The target is a protein containing a HicB-like antitoxin domain, from unclassified Desulfobacteraceae. The binder is an antibody Fv, numbered sequentially along each chain.

Target: MLQNYPVNIIPDENSTVIACFPDVPEAMTVGTDEANALEWAQDALVVALSSYMDDRRDIPEPSFPEPGQKTVPLPSSFAVKLKIYQTKHHQIIKEAA

Starting design: VH: EVQLQESGPSLVKPSQTLSLTCSVTGDSNEYTSYSWIRKFPGNKLEYMGYIYYSGNTNYHPSLKSRISITRDTSKNQYYLQLNSVTTEDTATYYCARYIYDYWGQGTSVTVSS VL: DIVLTQSPATLSVTPGDSVSLSCRASQSVFNQLHWYQQKSHESPRLLIKYATTLESGIPSRFSGSGSGTDFTLSINSVETEDFGMYFCQQDFQSPYTFGGGTKLEIK

Modelled complex:
Amino acid sequence: MLQNYPVNIIPDENSTVIACFPDVPEAMTVGTDEANALEWAQDALVVALSSYMDDRRDIPEPSFPEPGQKTVPLPSSFAVKLKIYQTKHHQIIKEAA
Amino acid sequence: EVQLQESGPSLVKPSQTLSLTCSVTGDSNEYTSYSWIRKFPGNKLEYMGYIYYSGNTNYHPSLKSRISITRDTSKNQYYLQLNSVTTEDTATYYCARYIYDYWGQGTSVTVSS
Amino acid sequence: DIVLTQSPATLSVTPGDSVSLSCRASQSVFNQLHWYQQKSHESPRLLIKYATTLESGIPSRFSGSGSGTDFTLSINSVETEDFGMYFCQQDFQSPYTFGGGTKLEIK
């Protein structure tokens, strides 16, 4: 189930903190500290994945979290929509092959 | 198809509050964000702020003390309120679905006594 | 604030020419850089998102390249409908900012 994406929290040279998603490189946000960066991280992730659907792309699946990574959940209703899209998308690819 | 339309006054006096409405039709994507952007005379664009699907807002720091972006999801409308306007707020105001190719036509606002 | 510097300010070309428009960021914005076109009396139109991804419905003569601080919008064989203003915009760090624009005009 496409629900929890690992996120890296990286200090920036400008005394800010970057939240980035290894599986979804388009999803990136900056905060004043870790808590602030994580506040925006879900929104950044959802908007980026929504763009994948608009572009008819294959949805990047979440990797298993590595030590030091936190995870960011998708809203439940969005996760359902994303799963329906991905199932249909894989069916279209399979039929074209 | 998604359509955005700005509405509100075209003339506002200094020290008053500018209030604009963005009406959205045809958007089935409830997991996006809407932004207010303004274009000053001389083609300078300024990103004023945005509201995410979650209700979270982010404002340009220079506007933070006097800007409010809110929404009514049942009407699919998004609102800009800018307090204590000056002649420097004279611009064309746009609402847009953030990052994606849906912008309103823009509404020209003049701040003048 | 992250400053986006676009060059040249004005680019005069003949239809059929190929051109490149530059956008430089005052610090890295990674791939969080987007390109818009705005013609007279029209709203901006998204061309390229995330530095290199062509927006659906945009002609393939448009392409984007770069990452970090140096970005380029390329138009292969300019058509008459391409004349107008071009803006880059970053959404890496608040406040989100636009470049000053490049005007593409007929020679």

VH sits against the target's helices, with CDR-H2 around W40, D43 and V47, and CDR-H1 around V46, S50 and F78. VL lays F30 and F92 on a hydrophobic strand surface formed by target I18, M28 and V30. All structures and binding effects here are computed estimates that only experiments could confirm.

## Step 1: CDR-H2

What does VH Y53D/S54V/N58L do? Y53 and S54 hydrogen-bond to target D43, Y53 also packs against D43 and V46, and N58 grazes W40.

Predicted affinity falls sharply, and no reliable binding pose emerges. Replacing hydrogen-bond donors beside D43 with an acid and a hydrophobic group is a plausible cause, though the edits cannot be separated.

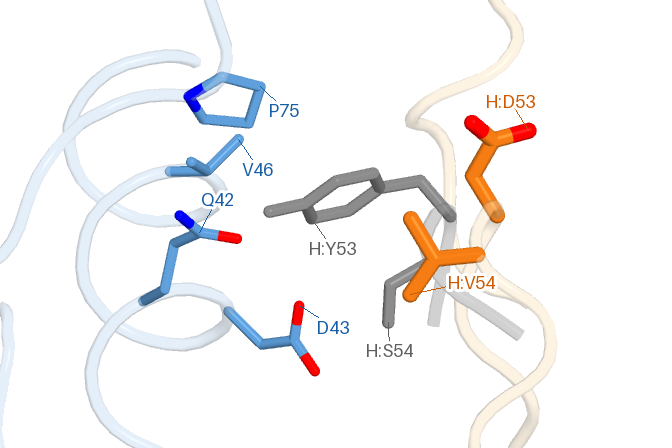
VH Y53D/S54V laid onto the earlier pose near target D43 and V46, with old side chains gray, new ones orange and target residues blue. Throughout, dashed lines are the polar contacts of just the one model drawn; only those that persist from model to model count as bonds in the text.

## Step 2: Larger hydrophobic groups

How does VH Y50L with VL N31F/K49W fare? VH Y50 has no steady contact, VL N31 brushes target P25, and framework residue VL K49 forms a salt bridge with target D55.

The predicted effect is strongly negative, leaving the binder's placement uncertain. Losing the salt bridge or adding bulk could be responsible.

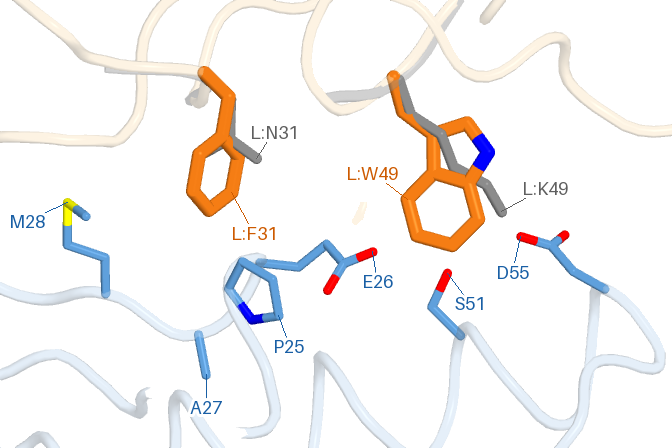
VL N31F/K49W laid onto the earlier pose near target P25, E26 and D55.

## Step 3: Across the VL loops

What follows from VL Q32M/Y50D/Q93F? Q32 hydrogen-bonds to the target E26 backbone and packs on M28, Y50 rests on E26, and Q93 skims T16 and V30.

This is predicted to be very harmful, and the complex cannot be modelled confidently. Methionine gives up the side-chain hydrogen bond and aspartate may repel E26, but neither is tested alone.

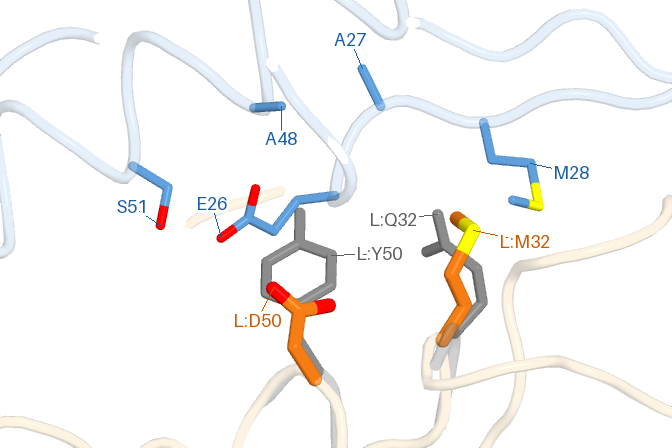
VL Q32M/Y50D laid onto the earlier pose near target E26 and M28.

## Step 4: VL position 50

What happens when VL Y50R replaces the ring resting on target E26?

The edit is predicted to be harmless but no real gain, so the starting design remains the current lead. Arginine keeps the packing and forms a salt bridge with E26, yet also approaches target R57. Attraction and repulsion may cancel.

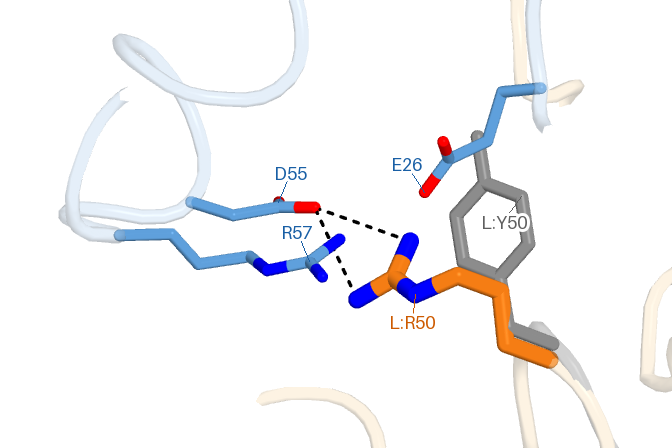
VL Y50R near target E26 and R57, with the old binder laid onto the new pose.

## Step 5: Aliphatic side chains

What about VH Y31L with VL Q32I/Y50L? VH Y31 packs on target V46 and F78 and hydrogen-bonds to S77, while the VL pair contacts E26 and M28.

The combination is predicted to weaken binding greatly, with no dependable pose. Rings and polar groups disappear together, so hydrophobic character alone seems a poor substitute.

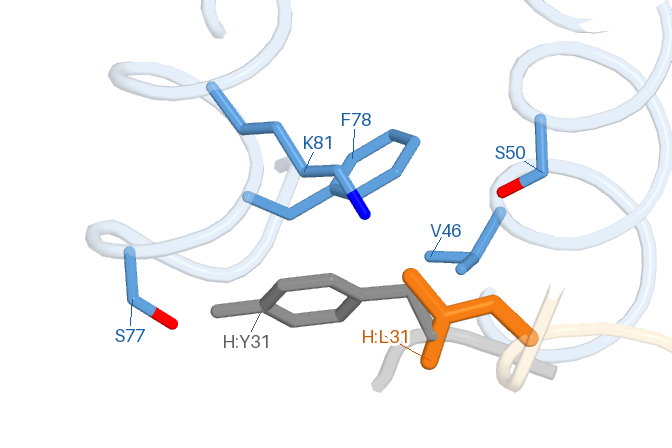
VH Y31L near target V46, S77 and F78.

## Step 6: VL position 93

How does VL Q93K change a position that only skims target T16 and V30?

Predicted affinity rises, and this becomes the current lead. Lysine forms a salt bridge with target D12, hydrogen-bonds to T16 and packs on V30. Its long carbon chain and charged tip appear to suit a hydrophobic patch bordered by an acid.

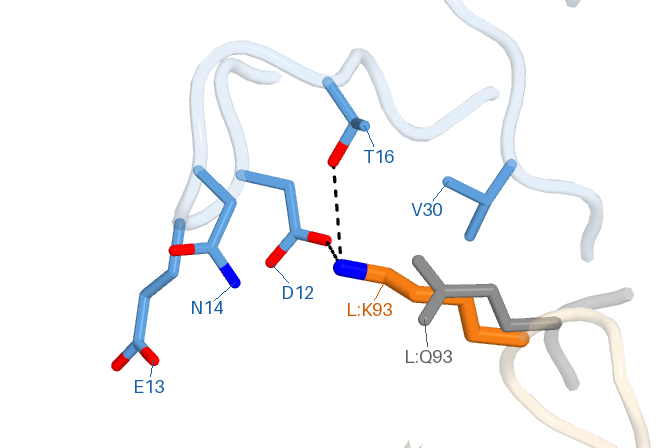
VL Q93K near target D12, T16 and V30.

## Step 7: VH position 56

VH N56 packs on target W40 and hydrogen-bonds to D43. What does VH N56R do?

It is predicted to be helpful and joins VL Q93K in the current lead. Arginine stays on W40 while forming a salt bridge with D43, and VH N58 now packs on W40 too. Pairing the charges without giving up packing probably explains the gain.

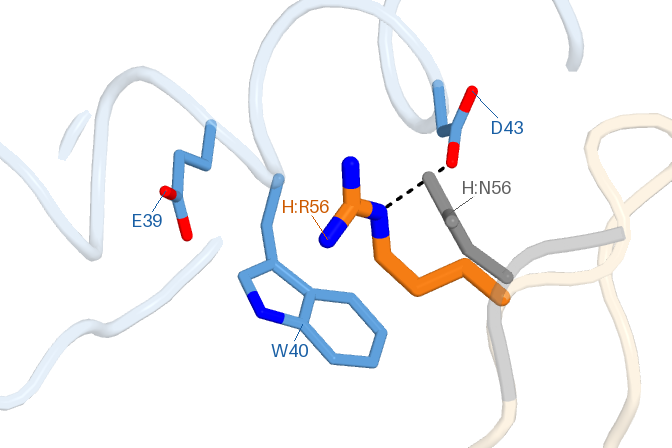
VH N56R near target W40 and D43.

## Step 8: Isoleucine at VH 56

What if VH R56I replaces the arginine contacting target W40 and D43?

Predicted affinity falls steeply, and arginine stays. Isoleucine still packs on W40 but offers D43 nothing. The order of arginine, asparagine, then isoleucine suggests that this position needs a polar partner for D43, preferably a charged one.

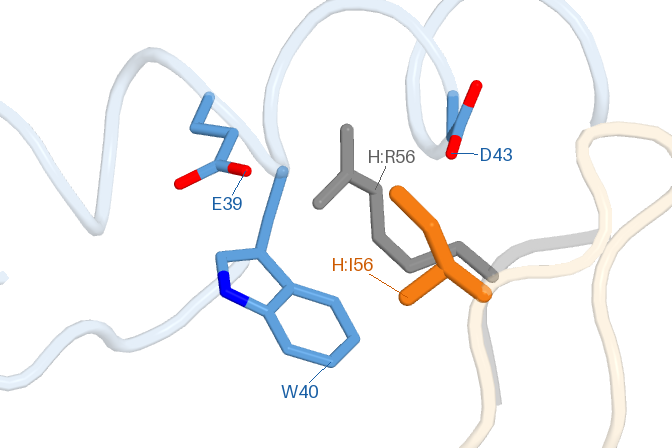
VH R56I near target W40 and D43.

## Step 9: CDR-H3

VH R97 forms a salt bridge with target D54. What is the effect of VH R97I?

The predicted effect is negative, so R97 is retained. Isoleucine makes no steady contact. VL Q32 gains a hydrogen bond to the target P25 backbone, which apparently cannot make up for the lost charge pair.

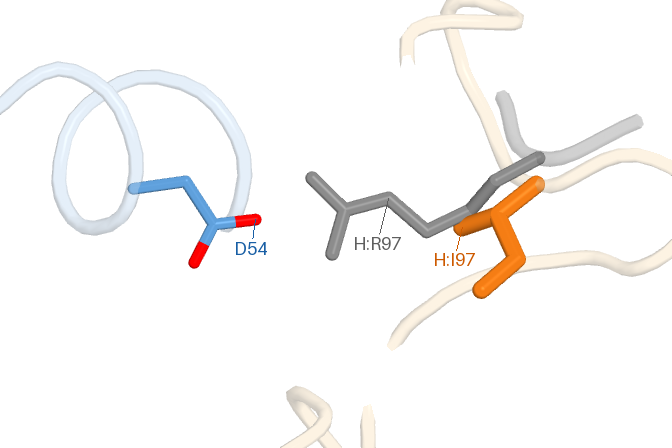
VH R97I near target D54.

## Step 10: Alanine at VL 93

What does VL K93A do to the position that pairs with target D12 and packs on V30?

It is predicted to weaken binding, and lysine stays. Alanine loses both interactions, supporting the idea that reach and charge account for step 6.

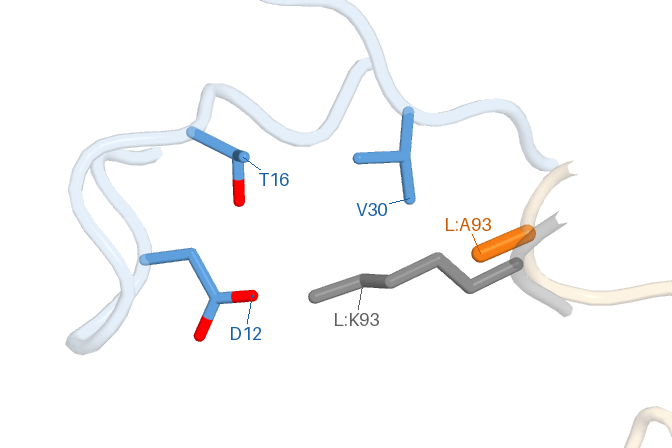
VL K93A near target D12 and V30.

## Step 11: VH position 31

In the current lead, VH Y31 packs on target V46, F78 and K81, hydrogen-bonds to S77, and bonds to S50 through its backbone. How does VH Y31Q compare?

Predicted affinity falls a long way, so tyrosine is kept. Glutamine preserves the V46, F78 and S50 contacts, but loses the S77 bond and trades packing on K81 for a hydrogen bond. A broad ring probably fills this site better than a flexible amide.

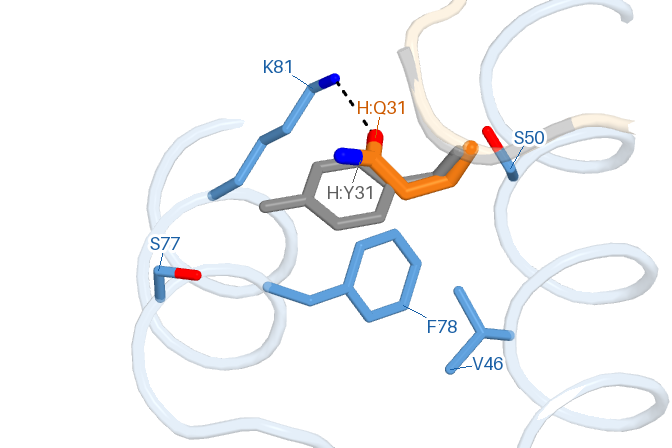
VH Y31Q near target V46, S50, S77, F78 and K81.

## Step 12: Smaller side chains

What comes of VH N29S with VL Y50N/K93G? VH N29 now hydrogen-bonds to target S50 and D54, VL Y50 rests on E26, and VL K93 engages D12 and V30.

The set is predicted to be harmful and is dropped. Serine keeps only S50, asparagine hardly reaches E26, and glycine has no steady contact. Given step 10, losing lysine likely contributes, while the other edits' shares are unknown.

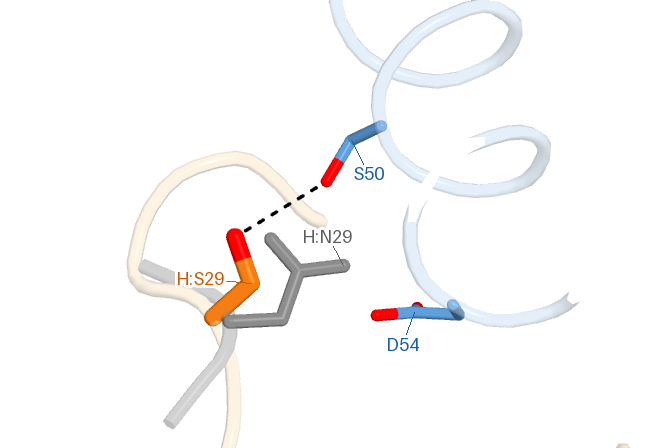
VH N29S near target S50 and D54.

## Step 13: Edits in both chains

How does VH S33A/D101K with VL Q32R fare? VH S33 grazes target V47, VH D101 has no steady contact, and VL Q32 contacts the E26 backbone and M28.

Together they are predicted to strengthen binding, and all enter the current lead. Contacts at these positions are essentially unchanged and do not explain the gain. Added positive charge may suit this acidic surface, but no single edit can be credited.

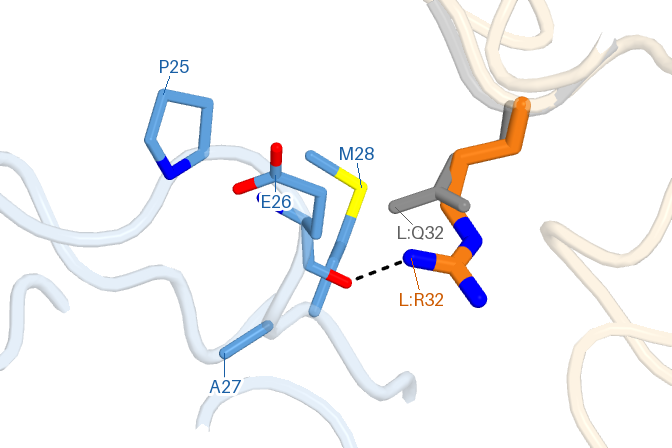
VL Q32R near target E26 and M28.

## Step 14: CDR-H1 and both CDR3 loops

What about VH Y31F/I99D with VL D91S? VH Y31 hydrogen-bonds to target S77 amid its packing contacts, VH I99 brushes S51, and VL D91 has no steady contact.

Predicted affinity falls, leaving the current lead in place. Phenylalanine keeps the packing but loses the S77 hydrogen bond, VH D99 lies near the like-charged target D54, and VL S91 makes no steady contact. Either the lost bond or the repulsion could matter.

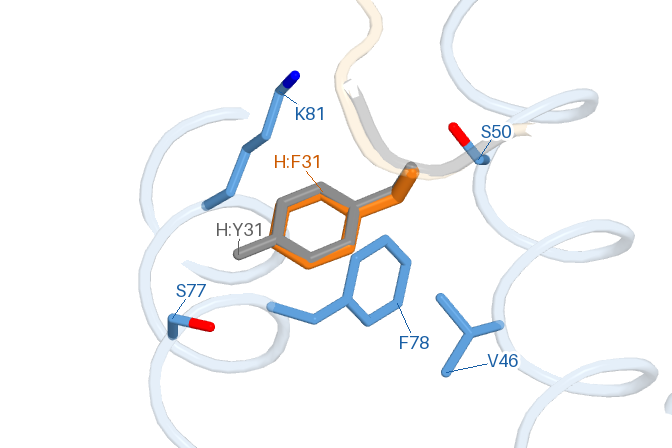
VH Y31F near target V46, S77 and F78.

## Step 15: VL position 32

VL R32 hydrogen-bonds to the target E26 backbone and packs on M28. What does VL R32K change?

The predicted effect is about neutral, and arginine is retained. Lysine makes the same contacts, suggesting that either long, basic side chain serves here.

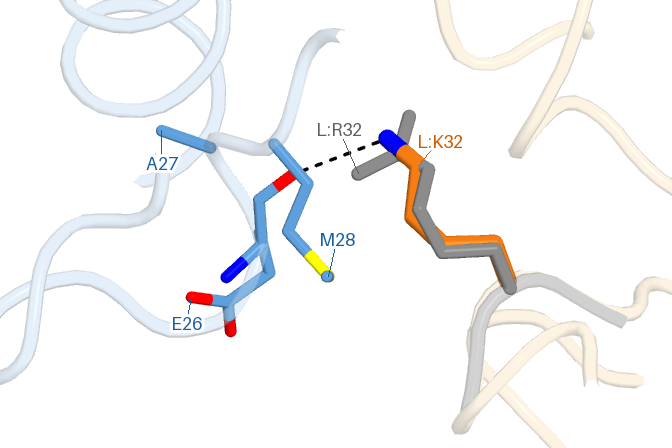
VL R32K near target E26 and M28.

## What this target wants

The best design carries VH S33A/N56R/D101K and VL Q32R/Q93K. It has a confidently modelled interface and is predicted to bind far better than the start.

Final design: VH: EVQLQESGPSLVKPSQTLSLTCSVTGDSNEYTAYSWIRKFPGNKLEYMGYIYYSGRTNYHPSLKSRISITRDTSKNQYYLQLNSVTTEDTATYYCARYIYKYWGQGTSVTVSS VL: DIVLTQSPATLSVTPGDSVSLSCRASQSVFNRLHWYQQKSHESPRLLIKYATTLESGIPSRFSGSGSGTDFTLSINSVETEDFGMYFCQQDFKSPYTFGGGTKLEIK

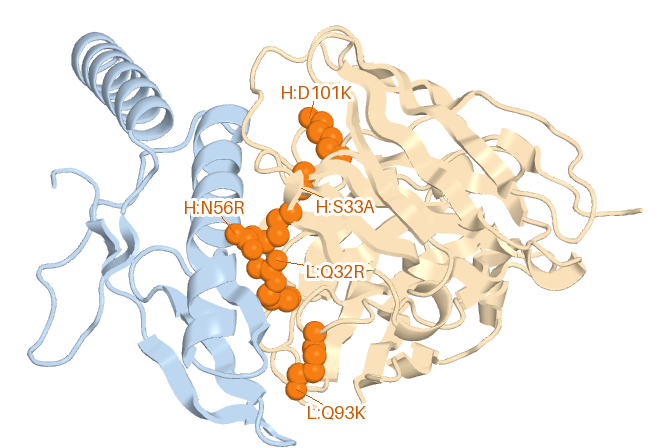
The final complex, with the target pale blue, the binder pale orange and side chains that differ from the start as orange spheres.

The predictions favor long, basic side chains facing the target's acids: VH R56 at D43, VH R97 at D54 and VL K93 at D12. They also favor tyrosine at VH 31, against target V46, S77 and F78, and accept arginine or lysine at VL 32.

VH Y52 and Y53 pack on the target helix, and VL F30 and F92 cover the strands, though none is tested alone. Positive charge does not help everywhere, as VL Y50R near target R57 shows.

The predictions argue against replacing the salt bridges with short or purely hydrophobic side chains, or giving up the ring at VH 31. Less certainly, since those edits come in groups, they discourage placing acids beside target E26, D43 or D54.